The target is a 3'-5' exoribonuclease, possibly just one domain of it.

Target sequence: MRYFLDTEFNGFCGDLISIALVPEDERQTPFYAAIECSSPTPWVVEHVLPVLKIEPVPRTRVADLFADYLSDDPRPVLVADWPEDIAHAARLLVTGPGLMKPVRNIRFELVDGELVSSGASSAVPHNAYHDALRLRADVLAYEARLAM

Starting minibinder: RDRDPSLVVDISGDDDDDDDDDDDDDDFSEILFHVIIKLAMRFMEENDARRVRIELSPDKENPDGNVVKVRKLKD

In silico complex, binder last:
Amino acid sequence: MRYFLDTEFNGFCGDLISIALVPEDERQTPFYAAIECSSPTPWVVEHVLPVLKIEPVPRTRVADLFADYLSDDPRPVLVADWPEDIAHAARLLVTGPGLMKPVRNIRFELVDGELVSSGASSAVPHNAYHDALRLRADVLAYEARLAM
Amino acid sequence: RDRDPSLVVDISGDDDDDDDDDDDDDDFSEILFHVIIKLAMRFMEENDARRVRIELSPDKENPDGNVVKVRKLKD
């Protein structure tokens, strides 16, 4: 099944702050978790942390929760519009050279955000869960237009 | 001879006997992080791709390695 992936992180190529998976099937429970950010940039303090809306936990806990969430899917596909989102998700799953948490047949899809964009804003900008909801809406609407 | 361009990159930690236990795993995941970003951005630009598939798996032929595959999807 497809899951729409979004992350927030601490500046350019910085540490992961939050991650969300919004399943394509709206009836399934989404995933949303946050990691403690010990040295947030001024921009993150002003724009990300105030809208986080979830209690942070250690990164190792988020990695376990993330893998557990995906463990029931035999072929998860994570869809994102930024390569950093994919890189952060992969880094949560890879525990060492040739070692990965037990997710099956995971794949990623990177889409150009301008290709799929509806122009609509996220309901809560800079919140990974709401930004992933916006991404799902944009991708599904784009694909519906192609089917016409 | 490719109609649909693709790229496969092997990322290996199989360099020495791997007697380093703690810091090597952190270094590998950081390398992987930057490799994914650079490969995705470069592949999309060079191939005029707007949708790509990225696959990450343990290397079946090298148990200390990973394989990153990138291929273009149709718009």
């Amino acid at each position: 099944m497809r899951y729409f992936l979004d992350t927030e992180f601490n500046g350019f190529c910085g540490d992961l702050i939050s991650i969300a998976l919004v399943p394509e099937d709206e009836r399934q429970t989404p995933f949303y978790a946050a990691i403690e950010c010990s040295s947030p940039t001024p921009w993150v303090v002003e724009h990300v942390l105030p809208v986080l809306k979830i209690e942070p936990v250690p990164r190792t806990r988020v990695a376990d929760l993330f893998a557990d969430y995906l463990s029931d899917d035999p072929r998860p596909v994570l869809v994102a519009d930024w390569p950093e989102d994919i890189a952060h998700a992969a880094r949560l799953l890879v525990t060492g050279p040739g070692l990965m948490k037990p997710v099956r047949n995971i794949r990623f899809e990177l889409v150009d955000g301008e290709l799929v964009s509806s122009g609509a804003s996220s309901a809560v900008p800079h919140n990974a869960y709401h930004d992933a909801l916006r991404l799902r809406a944009d991708v599904l609407a784009y694909e519906a237009r192609l089917a016409m | 001879r490719d109609r649909d361009p693709s790229l496969v990159v092997d990322i290996s930690g199989d360099d020495d006997d791997d007697d380093d236990d703690d810091d090597d795993d952190d270094d590998f995941s950081e390398i992987l992080f930057h490799v994914i970003i650079k490969l995705a951005m470069r592949f999309m630009e060079e191939n005029d791709a707007r949708r790509v598939r990225i696959e990450l798996s343990p290397d079946k032929e090298n148990p200390d390695g990973n394989v990153v595959k990138v291929r273009k999807l149709k718009d």

Every structure and binding outcome here comes from computation, not measurement.

## Scattered positions

What do binder mutations F28K, R50V, P58N and G65A do to the starting design, our first template? Predicted affinity falls sharply. F28 lay against the target's V94, G96 and P97, R50 formed a salt bridge with its D112, and P58 touched its M100. The mutant cannot be placed confidently, so the cause is unresolved.

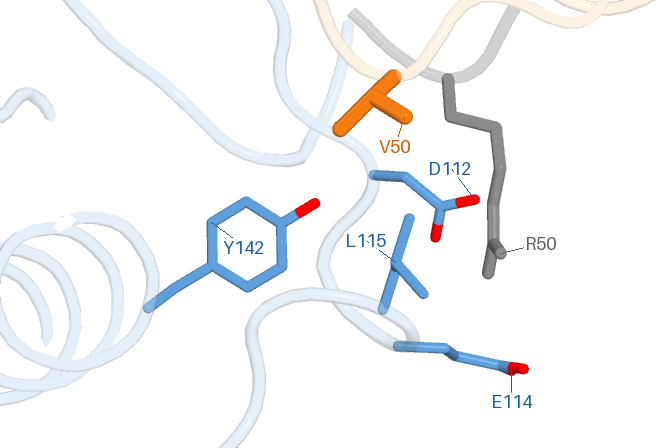
R50V near D112 and L115, with the old side chain gray, the new one orange and target residues blue. Each close-up shows one of several predicted models, with close polar atoms joined by dashes; the discussion ignores those that don't recur across predictions.

## Helix and tail

How do D25E, E30I, A40G and D75R fare? They are expected to hurt badly. The binder's tail loses its backbone hydrogen bond to target Y142, while the other mutated sites were only marginal contacts. Glycine may also destabilize the helix.

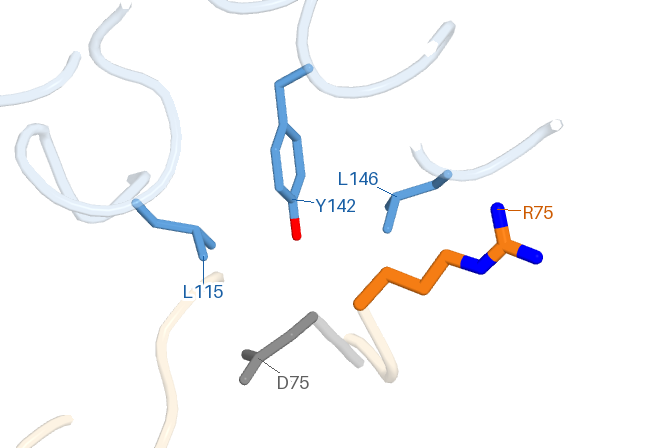
D75R near the target's Y142 and L146.

## Helix and strand

What about F28L, F33Y, A40Y and L56D? Predicted affinity drops steeply. No reliable complex emerges, but L56D puts a charge where leucine met the target's nonpolar A90 and M100, a plausible cost.

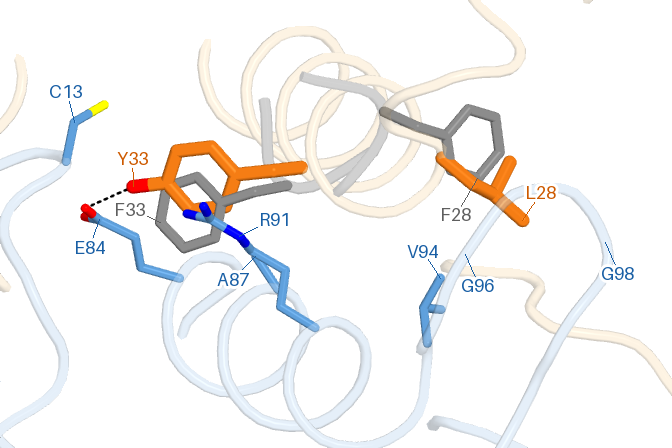
F33Y and F28L near the target's A87, R91 and V94.

## Along the helix

What follows from D23E, S29K, F33H and A40I? Predicted affinity rises, and this becomes the template. H33 keeps phenylalanine's contacts and adds a hydrogen bond to target E84. I40 reaches the target's P83, I86 and L110, seemingly filling nonpolar space that alanine left open. K29 gives up serine's hydrogen bond to target R91 but rests against R91 and T95, while E23 makes no stable contact. No mutation can be credited alone.

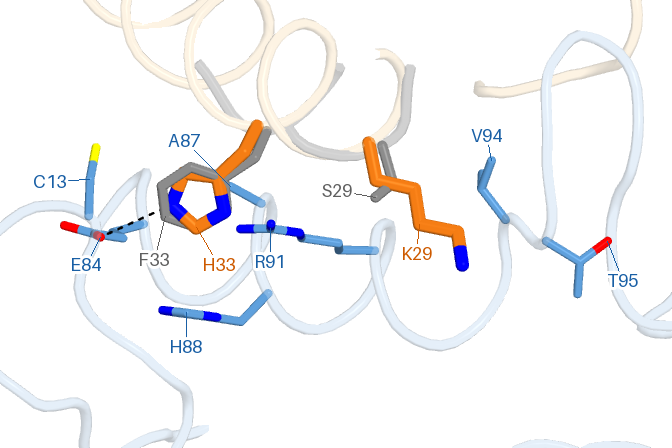
F33H and S29K near the target's E84, R91 and T95.

## Positions 30 and 58

How does the template respond to E30K and P58S? The pair is expected to hurt. Serine trades proline's packing on target M100 for a hydrogen bond to the G98 backbone, perhaps a poor exchange. K30 also brings positive charge near target R91.

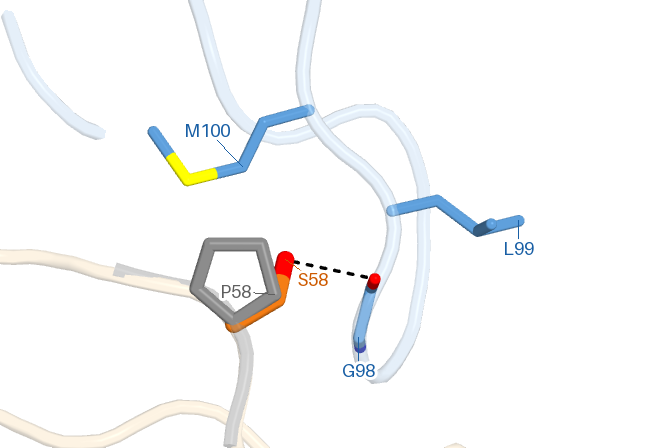
P58S near the target's G98 and M100.

## Positions 44 and 50

And M44L with R50Q? Predicted affinity falls a long way. L44 still touches target L110, and Q50 keeps the backbone hydrogen bond to target D112. Neutral glutamine cannot keep the salt bridge, however, which likely contributes.

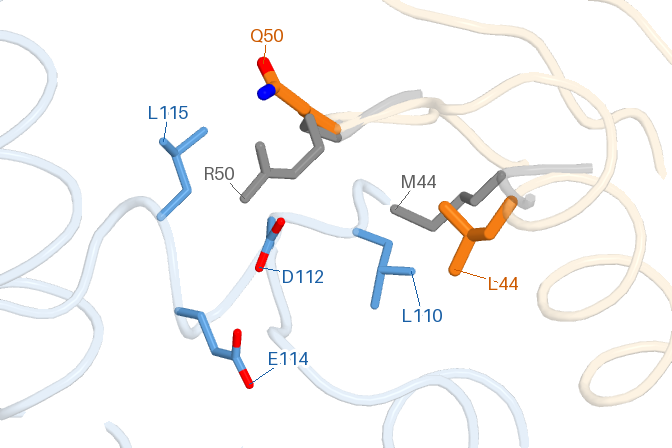
R50Q and M44L near the target's D112 and L110.

## Positions 55 and 64

What happens with E55A and D64P? A large loss of affinity is predicted. Alanine cannot form E55's salt bridge to target R107, and proline constrains a loop near target G98. With the binder's placement uncertain, either could be responsible.

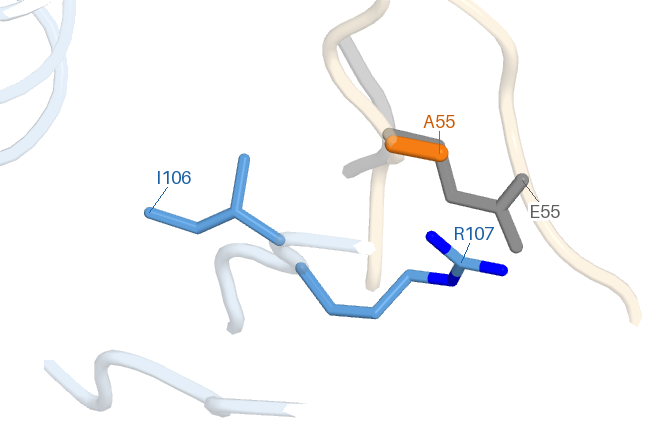
E55A near the target's I106 and R107.

## Neighboring acids

What do E55D and L56E bring? They are expected to hurt greatly, and no dependable complex is modelled. Aspartate shortens the reach toward target R107, while glutamate again puts charge at the nonpolar A90 and M100 patch.

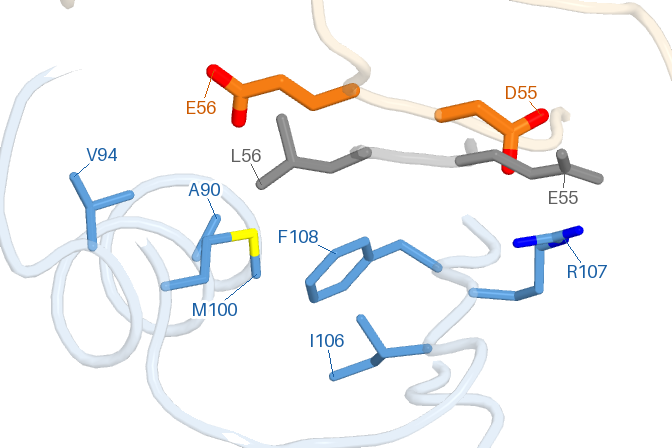
L56E and E55D near the target's A90, M100 and R107.

## Larger rings

How do F28W and R51Y do? Predicted affinity falls sharply. Tryptophan keeps phenylalanine's partners. Tyrosine hydrogen-bonds to target E109, but arginine's salt bridges to E109 and E143 are gone, suggesting that this acidic patch favors a positive charge.

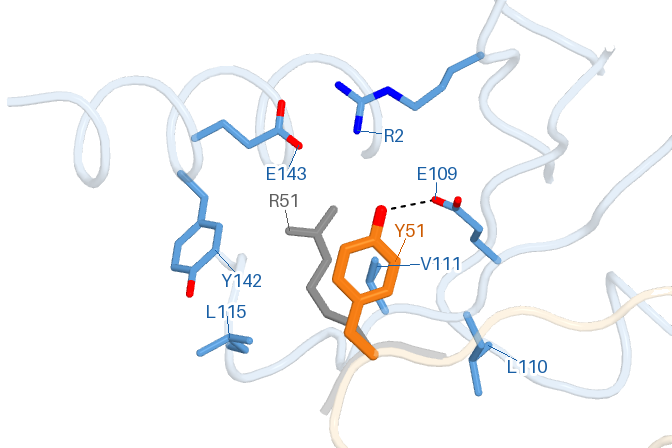
R51Y near the target's E109 and E143.

## Positions 57 and 65

What comes of S57V and G65Q? Predicted affinity falls. Neither site had much direct contact, but binder L56 comes away from the target's A90 and M100, so the cost may be indirect.

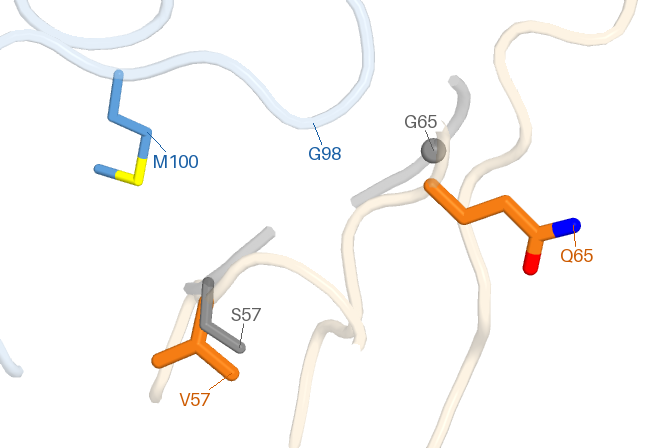
G65Q and S57V near the target's G98 and M100.

## Positions 30 and 51

What if R51Y comes with E30Q? This step is expected to hurt severely. Position 30 remains peripheral, while the salt bridges at 51 vanish again, along with the tail's bond to target Y142. Two steep declines sharing R51Y point toward that mutation.

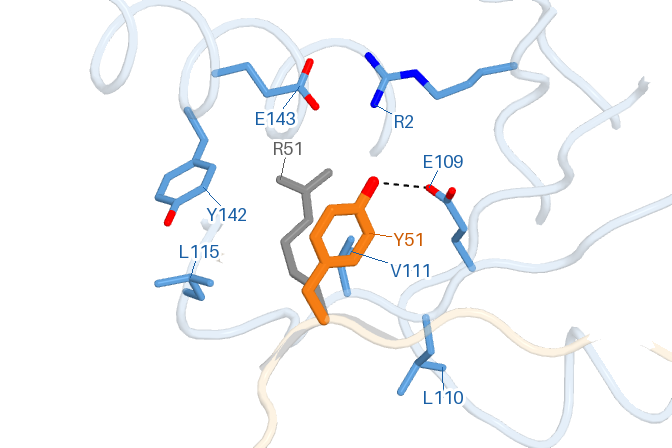
R51Y near the target's E109, V111 and E143.

## Positions 55 and 66

Where do E55G and N66L lead? Predicted affinity rises, giving a new template. Leucine replaces asparagine's hydrogen bond to the target G98 backbone with packing on V94, G98 and M100, a good match for this nonpolar loop. Binder D64 now bonds to G98, backbone to backbone. G55 loses the salt bridge to target R107, so that pairing appears dispensable here, though the mutations' separate effects are unknown.

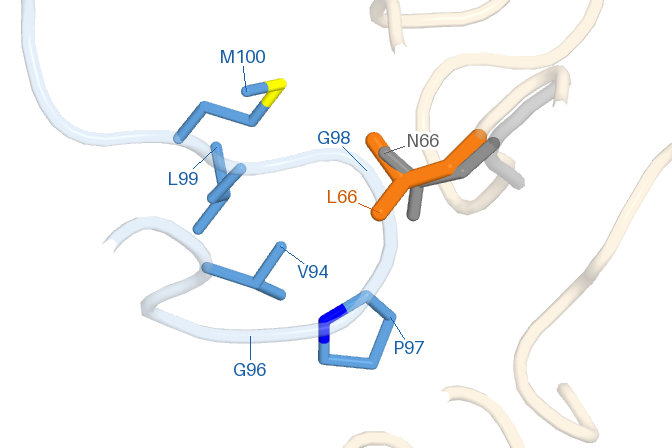
N66L near the target's V94, G98 and M100.

## Positions 57 and 71

What do S57R and R71A change? Predicted affinity holds about level. Position 57 only grazes target M100 either way, and 71 has no lasting contact.

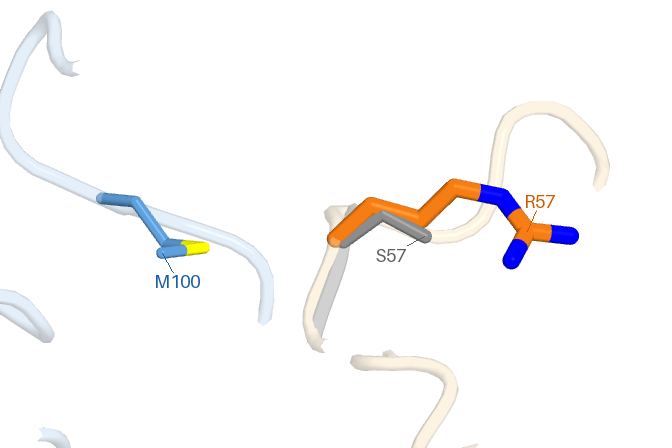
S57R near the target's M100.

## Paired isoleucines

How about V52I and R53I? They are expected to make little difference. I52 keeps the backbone hydrogen bond to target L110. I53 loses a salt bridge to target E109 but also removes a like charge near R107, and these may cancel.

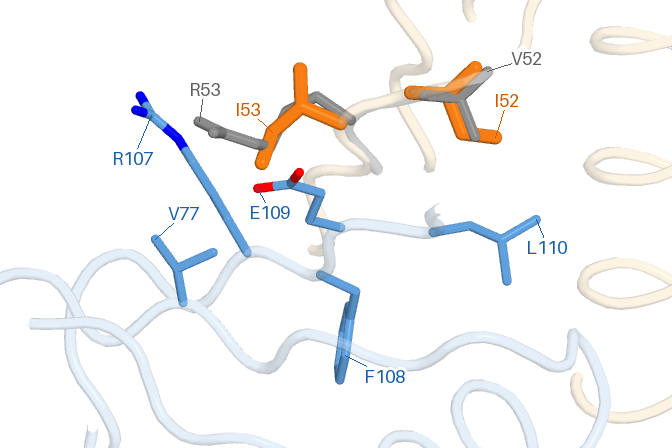
R53I and V52I near the target's R107, E109 and L110.

## Positions 52 and 57

What happens when V52I joins S57R? Predicted affinity hardly moves. Isoleucine packs on target L110 as valine did, and arginine adds no firm contact.

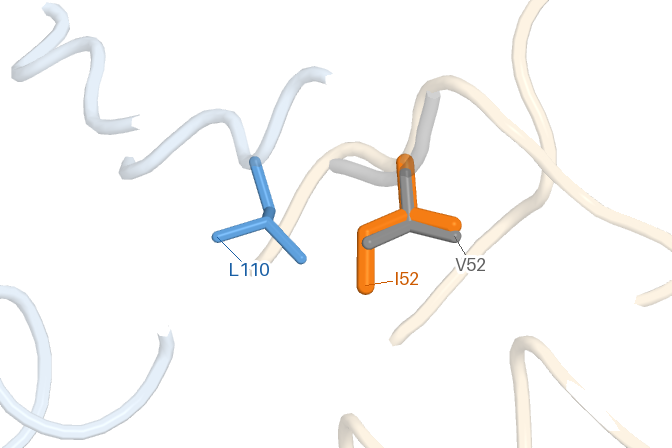
V52I beside the target's L110.

## Positions 57 and 65 again

And S57R with G65A? No real change in affinity is expected. Alanine merely brushes the target's P97 and G98, and R57 stays at the margin.

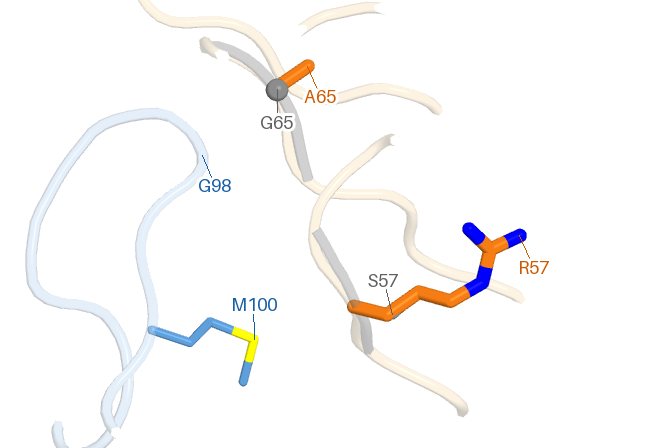
G65A and S57R near the target's G98 and M100.

## Positions 52 and 64

What does V52I do alongside D64L? Predicted affinity stays much the same. L64 adds packing on target P97 and keeps the G98 bond, which uses only backbone atoms. Binder M41 loses touch with target P83.

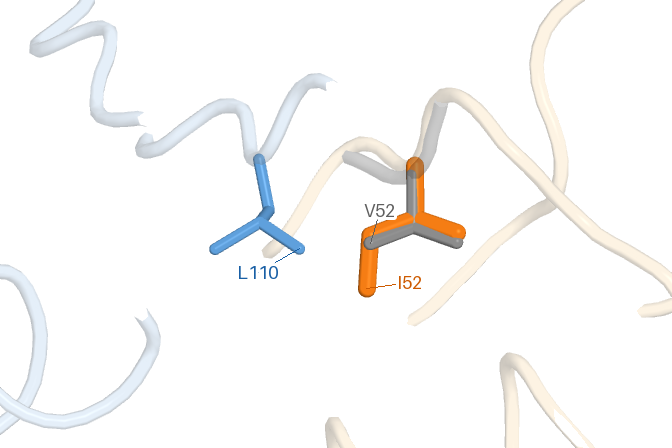
V52I next to the target's L110.

## The helix and position 51

How do D26A, I37M, M41Y and R51I fare? They are expected to hurt considerably. M37 shifts from target A87 toward F12, and Y41 still meets P83. I51 preserves packing on the target's V111 and L115 but loses the salt bridges, again implicating charge without isolating it.

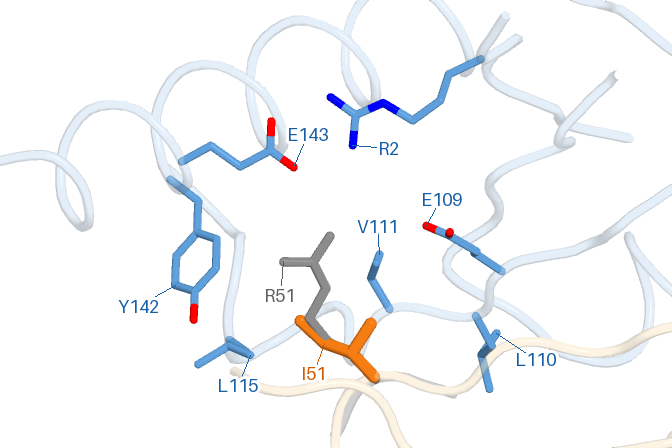
R51I near the target's E109, L115 and E143.

## Positions 41 and 57

What results from M41L and S57R? Predicted affinity is essentially unchanged. Leucine takes over methionine's contact with target P83, and R57 again contributes little.

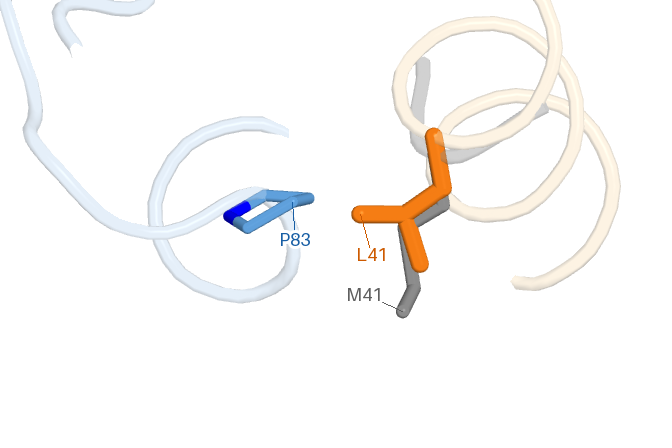
M41L beside the target's P83.

## What does this target want?

The best design carries D23E, S29K, F33H, A40I, E55G and N66L. Its interface is modelled with confidence, and its predicted affinity is far above the start's.

Final sequence: RDRDPSLVVDISGDDDDDDDDDEDDDDFKEILHHVIIKLIMRFMEENDARRVRIGLSPDKENPDGLVVKVRKLKD

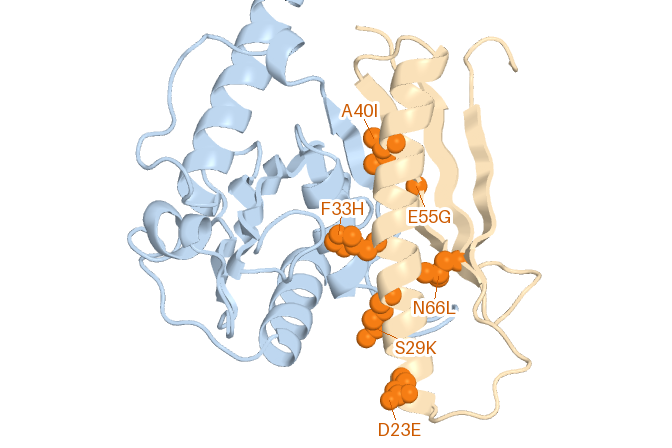
The final complex, with the target pale blue, the binder pale orange and side chains that differ from the start as orange spheres.

The predictions favor a binder helix with nonpolar side chains at 36, 37, 40 and 44, covering the target's P83, I86, A87 and L110, and a hydrogen-bonding ring at 33 for target E84. Binder F28, L56, P58 and L66 suit the nonpolar surface around the target's V94 and M100. Alongside, binder residues 52 and 54 pair their backbones with the target's L110 and F108, while arginines at 50 and 51 meet its D112, E109 and E143.

Binder positions 52, 53, 57 and 71 tolerate the replacements tried. The predictions argue against removing either arginine at 50 or 51, or placing an acid at 56, although every one of these changes came with other mutations.